Antibody Fv variants against a Peptoniphilus HNH domain-containing protein

The starting design is an antibody Fv that sits across a helical face and the neighboring strands of an HNH domain-containing protein from Peptoniphilus. All structures here are models, and all effects on binding are computed estimates that no experiment has tested.

Target, possibly one domain of the full protein: MKERAECEICGRYDYLEEHHLIPGIANRKLSDKYKLRINVCRACHNKIHNEKELMNWSKKRGQKLFERKHSREEFIKVFGMSYL

Starting design: VH: QVQLVESGGGVVRPGRSLRLSCAASGFPISSRDMNWVRQAPGKGLEWVAYIDKYGDVKYYRDSVKGRFTISRDDSKNTLYLQMNSLRTEDTAVYYCAREQLLLNSSLNIADVLLVWGLGTTVTVSS VL: DIVMTQSPLSLSVTPGEPASISCRSSQSLVDDDGLNYLDWYLQKPGHSPQLLIYLASDRFSGVPDRFSGSGSGTEYTLKISRVEAEDVGVYYCMQSIEEPLTFGQGTKLEIK

Predicted starting complex, target first:
Amino acid sequence: MKERAECEICGRYDYLEEHHLIPGIANRKLSDKYKLRINVCRACHNKIHNEKELMNWSKKRGQKLFERKHSREEFIKVFGMSYL
Amino acid sequence: QVQLVESGGGVVRPGRSLRLSCAASGFPISSRDMNWVRQAPGKGLEWVAYIDKYGDVKYYRDSVKGRFTISRDDSKNTLYLQMNSLRTEDTAVYYCAREQLLLNSSLNIADVLLVWGLGTTVTVSS
Amino acid sequence: DIVMTQSPLSLSVTPGEPASISCRSSQSLVDDDGLNYLDWYLQKPGHSPQLLIYLASDRFSGVPDRFSGSGSGTEYTLKISRVEAEDVGVYYCMQSIEEPLTFGQGTKLEIK
Repeated sequence: MKERAECEICGRYDYLEEHHLIPGIANRKLSDKYKLRINVCRACHNKIHNEKELMNWSKKRGQKLFERKHSREEFIKVFGMSYL
Repeated sequence: QVQLVESGGGVVRPGRSLRLSCAASGFPISSRDMNWVRQAPGKGLEWVAYIDKYGDVKYYRDSVKGRFTISRDDSKNTLYLQMNSLRTEDTAVYYCAREQLLLNSSLNIADVLLVWGLGTTVTVSS
Repeated sequence: DIVMTQSPLSLSVTPGEPASISCRSSQSLVDDDGLNYLDWYLQKPGHSPQLLIYLASDRFSGVPDRFSGSGSGTEYTLKISRVEAEDVGVYYCMQSIEEPLTFGQGTKLEIK
């Protein structure tokens, strides 16, 4: 069982879940490959999936992290579009 | 209770090396992206280097690339900046800073430099 | 790199009077959702920087409401409605829309 840690969004100590920044079945493997993940509490994870603004932020964050090592052209080839 | 404390600054001649440390308390350094920011005497703030929470992605301002190396030791909860081939223009107070996500009332998130250390002074002179 | 330009670089204000600091960027800081990636920091004498405003206009927790931020695109303003003695220091804008992160030159606020 994982120990409690600080949620990356709200800062509360809780049990954390791994959120893949760019969602979707195919994109989950790609998010794992490129380490486009954050650790968040269940409440924040639910908010990201239920709130359009937070999901938009999640995709943009994933692309920004990817582009620290890779080009935007490469991002589009891998993920099929750009969120930025 | 979150705190960052830098150390390792000093006075050195050009061409020499220094290693700065940033000791974190109140959070595991492995949970956050970290930065170094410097401030030359009488001047403004200047971003220097970035390392992600995994230690896999490192990024540097052009003027220090190839000379400075950012690193972390999660077992010691400490961030490092190895500074080689120091130049007089590297003279500054060096801060470590922790990235933080902030959520506003409109559900927009910003990534900010929220927690700063106290700074350590590096002087490079003949 | 995005160049951030502040004006004025120095400001001397009578206590109780307003102050205004401008920040201009060489490129737009607005994303496609209309968010302005511009933050304001205050560095009090002898201290490290502290966050005041993020996303151009959002006050960080505990920052007095006499501080307000506004602007969009390439032009941003920090206003202090009634300057107090504790507000002295150097104010920096910073853009966070792209790497590398860049700061303005700073605006030193002093009390007359």

Numbering is sequential along each chain, and binder residues are marked VH or VL. At an acidic patch, VH Arg32 and VH Arg98 form salt bridges with target Glu6, and VH Lys53 pairs with target Glu8. In CDR-H3, VH Leu101, Leu107 and Ile109 cover a largely hydrophobic surface around target Ile9, Leu54 and Trp57. Much of the remaining site is basic: target Lys35 pairs with VH Asp56, Lys60 with VL Asp32 and Asp33, Arg61 with VH Asp111, and Arg68 with VH Asp33 and VL Glu99. Each variant is compared with the working design, the best one so far, which is initially this Fv.

1. VH Arg98Gly with VL Ser96Gly ranks lower, and the starting design stays. The arginine forms a salt bridge with target Glu6, while the serine has no steady contact. The variant cannot be placed reliably on the target, so its contacts are unknown. Losing the charge pair may matter, as may the flexibility that glycine brings to both loops.

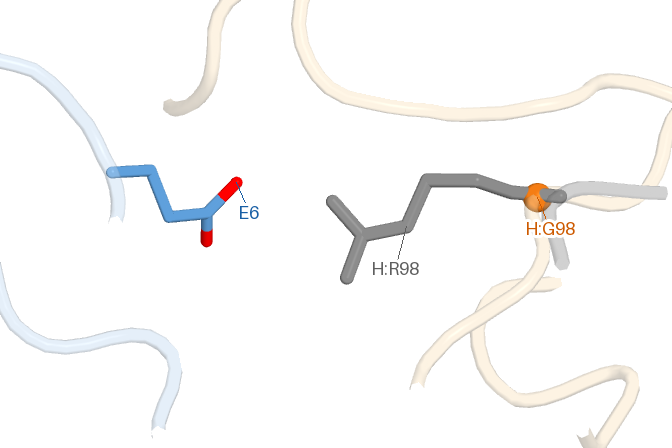
VH Arg98Gly near target Glu6, with the old side chain in gray, the new one in orange and the target in blue. Here and below, any dashes link polar atoms that lie close in one sampled model; only those that persist from model to model count as bonds in the text.

2. VH Lys53Asp greatly reduces predicted binding and is dropped. This CDR-H2 lysine lies against target Glu8, pairs with its carboxylate and hydrogen-bonds to the backbone of target Arg37. The aspartate variant has no dependable binding geometry, plausibly because it removes these interactions and points a negative charge toward an acidic patch.

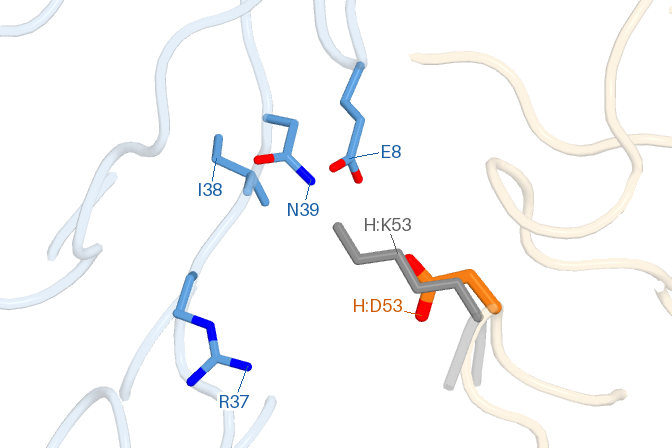
VH Lys53Asp with target Glu8, Arg37, Ile38 and Asn39.

3. VH Tyr50Phe with VH Lys53Asn comes out behind in the prediction, so neither is kept. VH Tyr50 rests on target Arg68 and hydrogen-bonds to it. Phenylalanine lacks the tyrosine hydroxyl, and neutral asparagine cannot replace the lysine's salt bridge to target Glu8. The placement is again uncertain, and either loss could contribute.

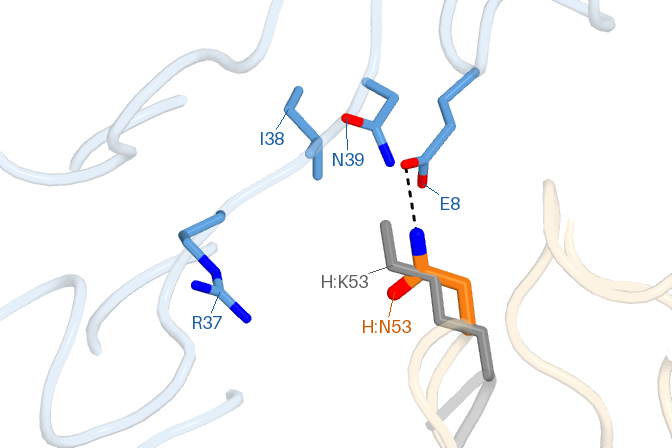
VH Lys53Asn with target Glu8, Arg37, Ile38 and Asn39.

4. VL Glu99Asp improves predicted binding and enters the working design. Both acids form a salt bridge from CDR-L3 to target Arg68, but aspartate is one methylene shorter. Elsewhere, VH Arg32 and VH Leu101 gain packing against target Glu8, while VH Asp33 loses its bridge to target Arg68. The shorter link may let the Fv settle more favorably across the site.

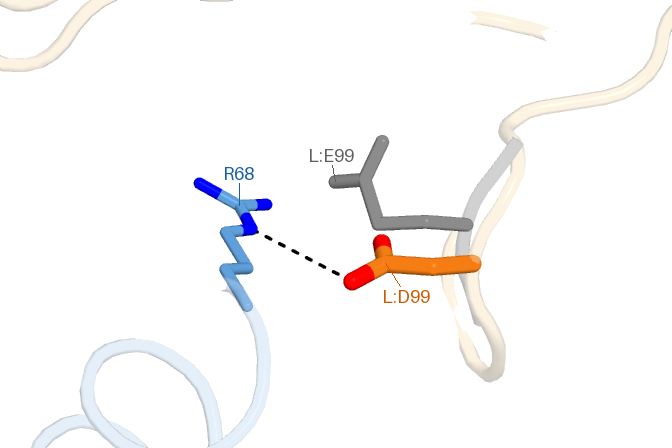
VL Glu99Asp beside target Arg68.

5. VH Ser105Glu with VH Asn108Gln ranks higher, and both are carried forward. In CDR-H3, position 105 has no steady target contact before or after, and position 108 gives up a marginal one with target Glu53. These local contacts do not explain the gain. Farther away, VL Asp33 adds a hydrogen bond to target Asn56, VL Asp99 packs against target Arg68, and VH Val57 trades target Lys69 for Leu65.

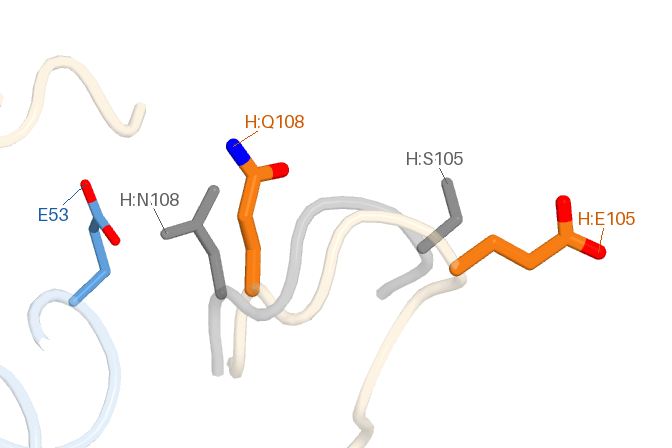
VH Asn108Gln and VH Ser105Glu with target Glu53.

6. VH Val57Trp with VL Ile97Asp ranks far lower, leaving the working design as it is. The valine fits against target Leu65 and Arg68. Tryptophan instead lies against target Lys69 and His70 and hydrogen-bonds to the backbone of target Tyr34, while VH Tyr59 loses its packing on Arg68. The large ring may disturb the fit of CDR-H2. VL position 97 only grazes target Lys64 in either form, but its new charge cannot be ruled out as a cause.

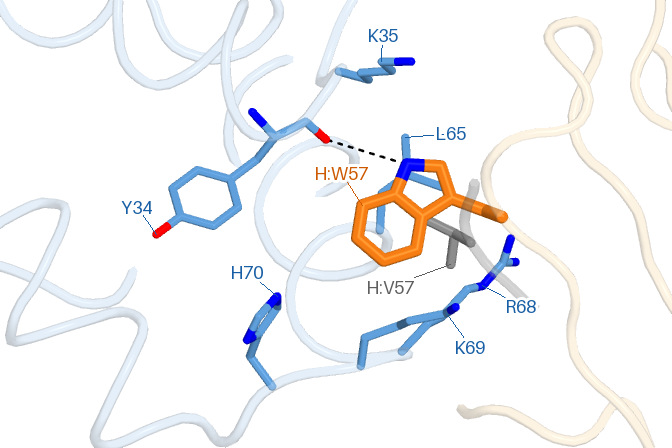
VH Val57Trp with target Tyr34, Leu65, Arg68, Lys69 and His70.

7. VH Ser30Asn with VH Asp111Ala comes out ahead in the prediction and becomes the working design. Neither residue at position 30 engages the target steadily. Alanine at 111 gives up the salt bridge to target Arg61 and hardly reaches it, while VH Leu107 gains packing on target Leu54 and VH Arg32 a hydrogen bond to the backbone of target Cys7. Perhaps the bridge does not repay the cost of stripping water from the aspartate, though the two mutations are not tested separately.

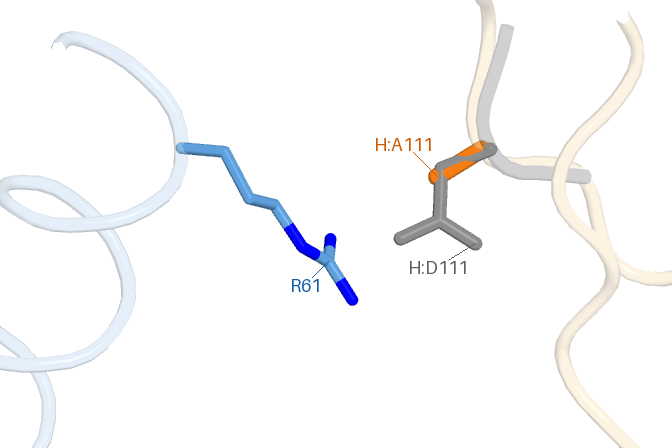
VH Asp111Ala beside target Arg61.

8. With VL Asp32Ser, predicted binding is reduced, so the aspartate stays. Its salt bridge to target Lys60 becomes a hydrogen bond from serine. Neighboring VL Asp33 also loses its bridge to that lysine, and the backbone of VL Ser96 loses a hydrogen bond to target Lys64. This basic stretch of helix appears to favor a cluster of negative charges in CDR-L1.

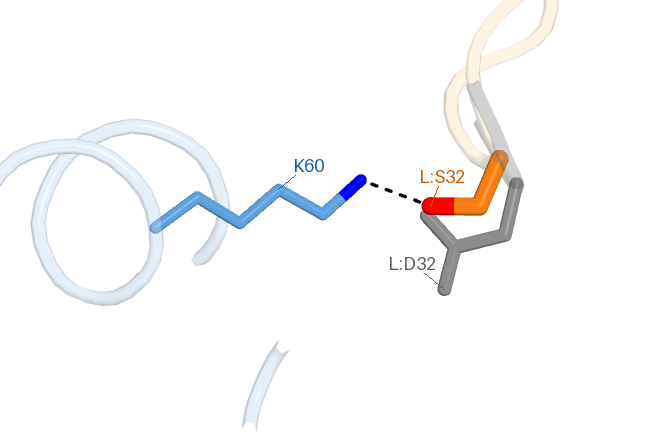
VL Asp32Ser beside target Lys60.

9. VH Tyr54Asp with the reversion VH Glu105Ser leaves predicted binding essentially unchanged, and the pair is not adopted. Tyrosine lies against target Lys35 and Arg37; aspartate keeps the Lys35 contact and exchanges packing on Arg37 for a salt bridge. Position 105 still has no steady contact. The new bridge may balance the lost packing, or the reversion may mask a gain.

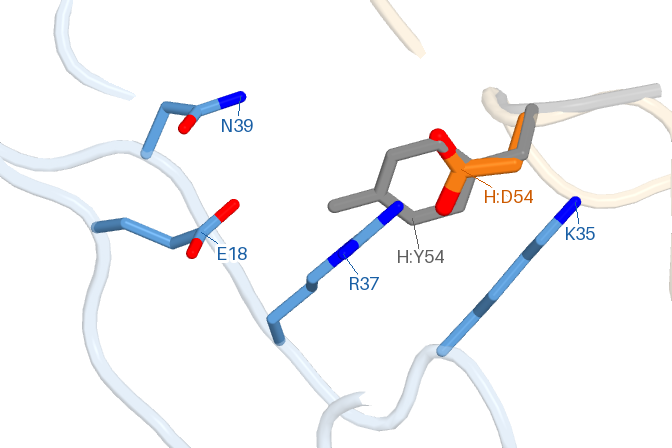
VH Tyr54Asp with target Glu18, Lys35, Arg37 and Asn39.

10. VH Tyr54Phe ranks about level with the working design, which keeps its tyrosine. Phenylalanine rests on target Lys35 and Arg37 just as tyrosine does, suggesting that the ring supplies the contact and the hydroxyl adds little.

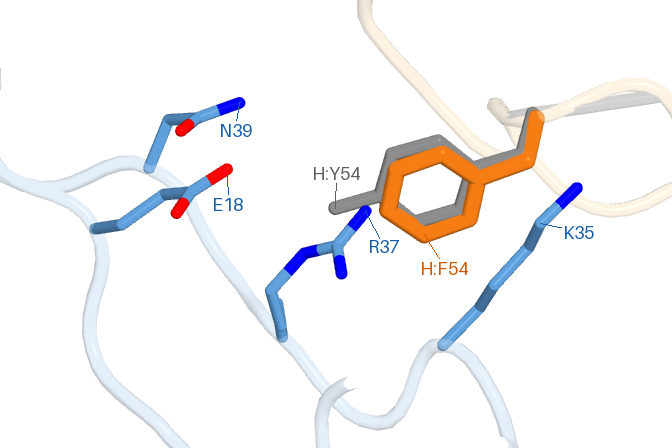
VH Tyr54Phe with target Glu18, Lys35, Arg37 and Asn39.

11. VH Arg32His falls behind in the prediction and is set aside. From CDR-H1, arginine bridges to target Glu6, hydrogen-bonds to the backbone of target Cys7 and Glu8, and packs against Glu8. Histidine merely leans on Glu6. Shorter and mostly uncharged, it probably cannot match a guanidinium group that serves both a carboxylate and the backbone.

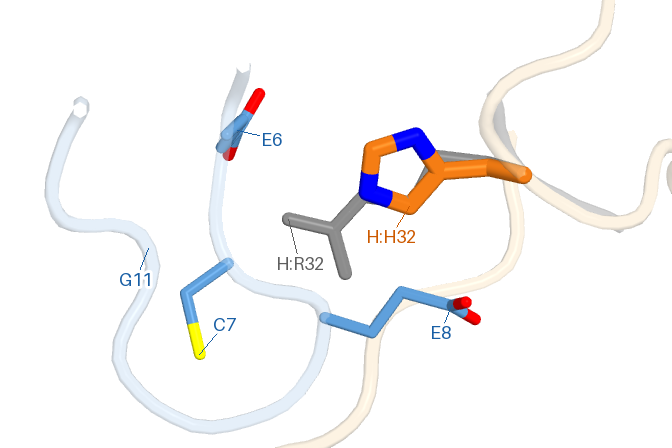
VH Arg32His with target Glu6, Cys7, Glu8 and Gly11.

12. VH Tyr54Phe with VH Leu101His sharply reduces predicted binding, and both are discarded. Phenylalanine keeps its packing and is neutral alone in variant 10, which points to the histidine. Leucine sits against target Glu8, Ile9 and Trp57. Histidine still touches Ile9 and Trp57 and adds a hydrogen bond to the Glu8 backbone, but this apparently fails to compensate for putting a polar ring on a hydrophobic surface.

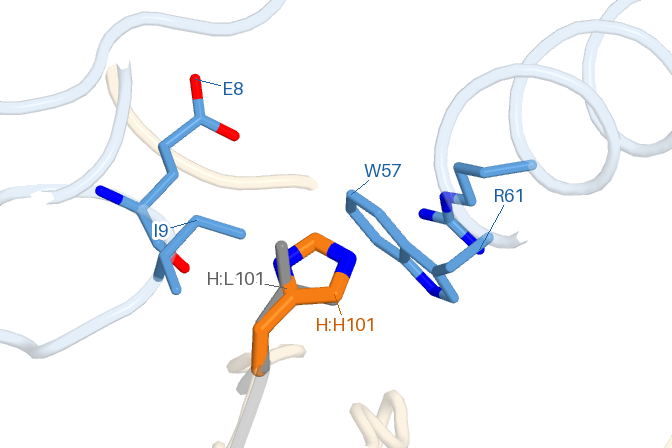
VH Leu101His with target Glu8, Ile9, Trp57 and Arg61.

13. VH Tyr54Glu ranks higher and joins the working design. Glutamate preserves the packing against target Lys35 and Arg37 and adds a salt bridge to Arg37. Nearby, VH Asp52 and VH Val57 gain contact with target Leu65. Glutamate seems long enough to offer both packing and charge, whereas at Arg37 the aromatic rings offer only the first and aspartate only the second.

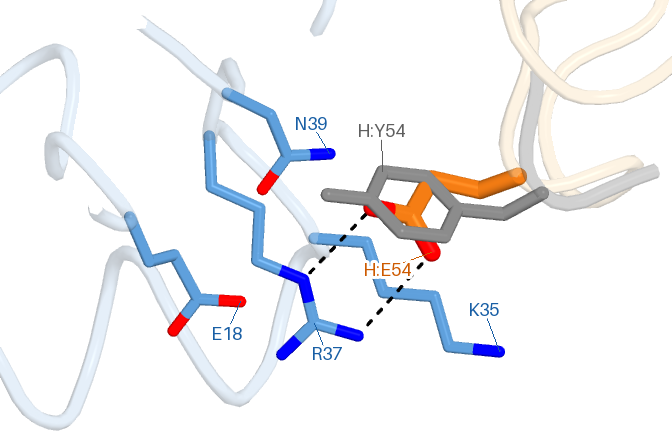
VH Tyr54Glu with target Glu18, Lys35, Arg37 and Asn39.

14. For VH Gln108His with the reversion VL Asp99Glu, predicted binding is reduced, and neither is retained. Histidine loses a glancing contact with target Glu53. Glutamate keeps both the packing and the salt bridge at target Arg68, but the backbone hydrogen bond from VL Ser96 to target Lys64 disappears. This agrees with the preference for aspartate in variant 4, although the histidine may share responsibility.

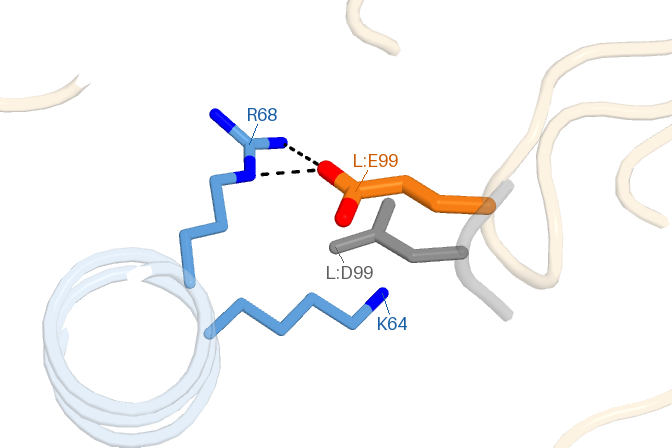
VL Asp99Glu with target Lys64 and Arg68.

15. VL Asp33Arg with VL Asp99Ser comes out far behind in the prediction and is rejected. VL Asp33 hydrogen-bonds to target Asn56 and pairs with target Lys60. Arginine finds a new salt bridge to target Glu53 but brings positive charge close to Lys60. Serine at VL 99 loses hold of target Arg68, which pairs with VH Asp33 instead. Repulsion and the loss of both acids probably outweigh the new bridges.

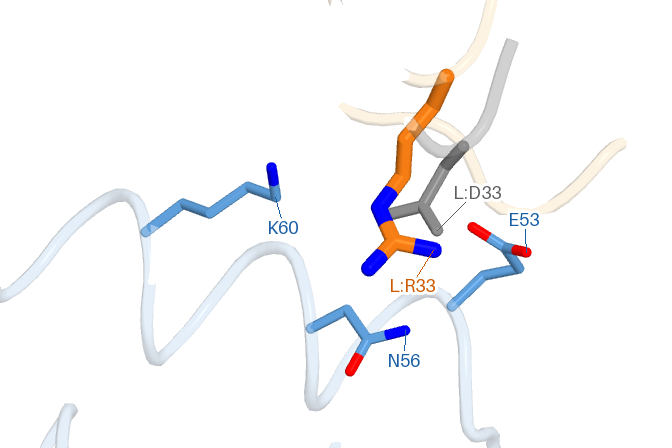
VL Asp33Arg with target Glu53, Asn56 and Lys60.

16. VH Glu54Met with VL Asp99Met ranks far lower, and the working design stands. Methionine at VH 54 touches target Lys35 but no longer Arg37, and methionine at VL 99 has no steady contact in place of the bridge to target Arg68. VH Tyr50 also loses its packing on Arg68. Nonpolar chains appear to be poor substitutes for acids facing these arginines, though the cost of each cannot be separated.

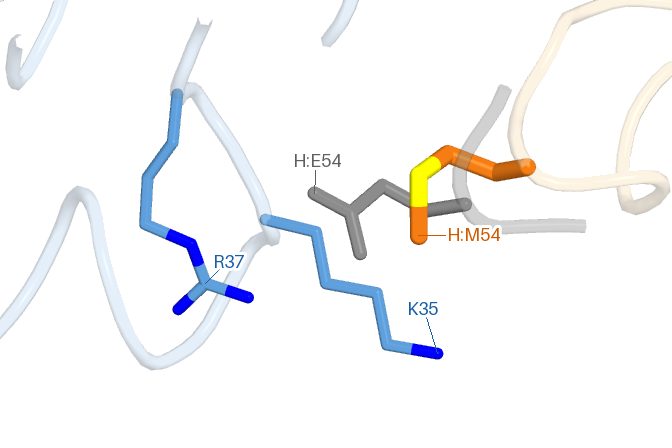
VH Glu54Met with target Lys35 and Arg37.

The best design overall is variant 13, which ranks far higher than the start and has a confidently predicted interface. It carries VH Ser30Asn, Tyr54Glu, Ser105Glu, Asn108Gln and Asp111Ala, together with VL Glu99Asp.

Final design: VH: QVQLVESGGGVVRPGRSLRLSCAASGFPINSRDMNWVRQAPGKGLEWVAYIDKEGDVKYYRDSVKGRFTISRDDSKNTLYLQMNSLRTEDTAVYYCAREQLLLNESLQIAAVLLVWGLGTTVTVSS VL: DIVMTQSPLSLSVTPGEPASISCRSSQSLVDDDGLNYLDWYLQKPGHSPQLLIYLASDRFSGVPDRFSGSGSGTEYTLKISRVEAEDVGVYYCMQSIEDPLTFGQGTKLEIK

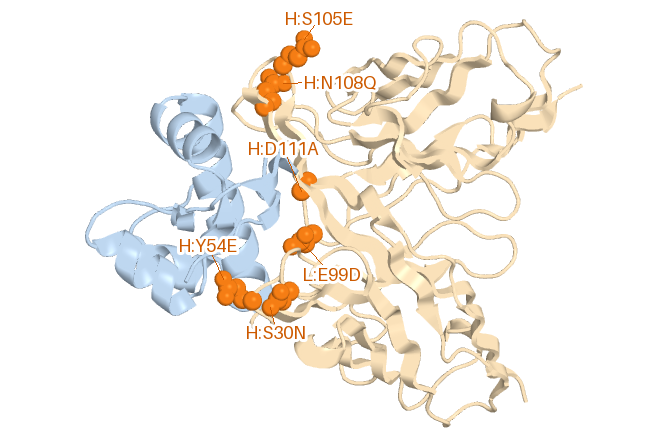
The final complex, with the target in pale blue, the binder in pale orange and side chains that differ from the start as orange spheres.

The predictions favor a binder that matches three regions of this target. The acidic patch at target Glu6 and Glu8 calls for long, positive side chains that also hydrogen-bond to the backbone: arginine at VH 32 and lysine at VH 53. The hydrophobic surface at target Ile9, Leu54 and Trp57 suits aliphatic residues, notably leucine at VH 101, accompanied in the model by VH Ile109.

The basic surface favors acids, and their length matters. The preferred arrangement has aspartates at VL 31 to 33 around target Lys60, a short aspartate at VL 99 against target Arg68, and a longer glutamate at VH 54 along target Lys35 and Arg37. VH Tyr50 and a compact VH Val57 add packing on target Leu65 and Arg68. Not every salt bridge is needed: alanine is accepted at VH 111, with VH Asp33 and VH Glu99 pairing with target Arg61 in the final model.

The predictions argue against reversing the charge at VH 53, neutralizing VL 32, or placing histidine at VH 32 or VH 101. On the less direct evidence of paired mutations, they also disfavor a bulky ring at VH 57, positive charge beside target Lys60, an uncharged residue at VL 99, and glycines at VH 98 and VL 96.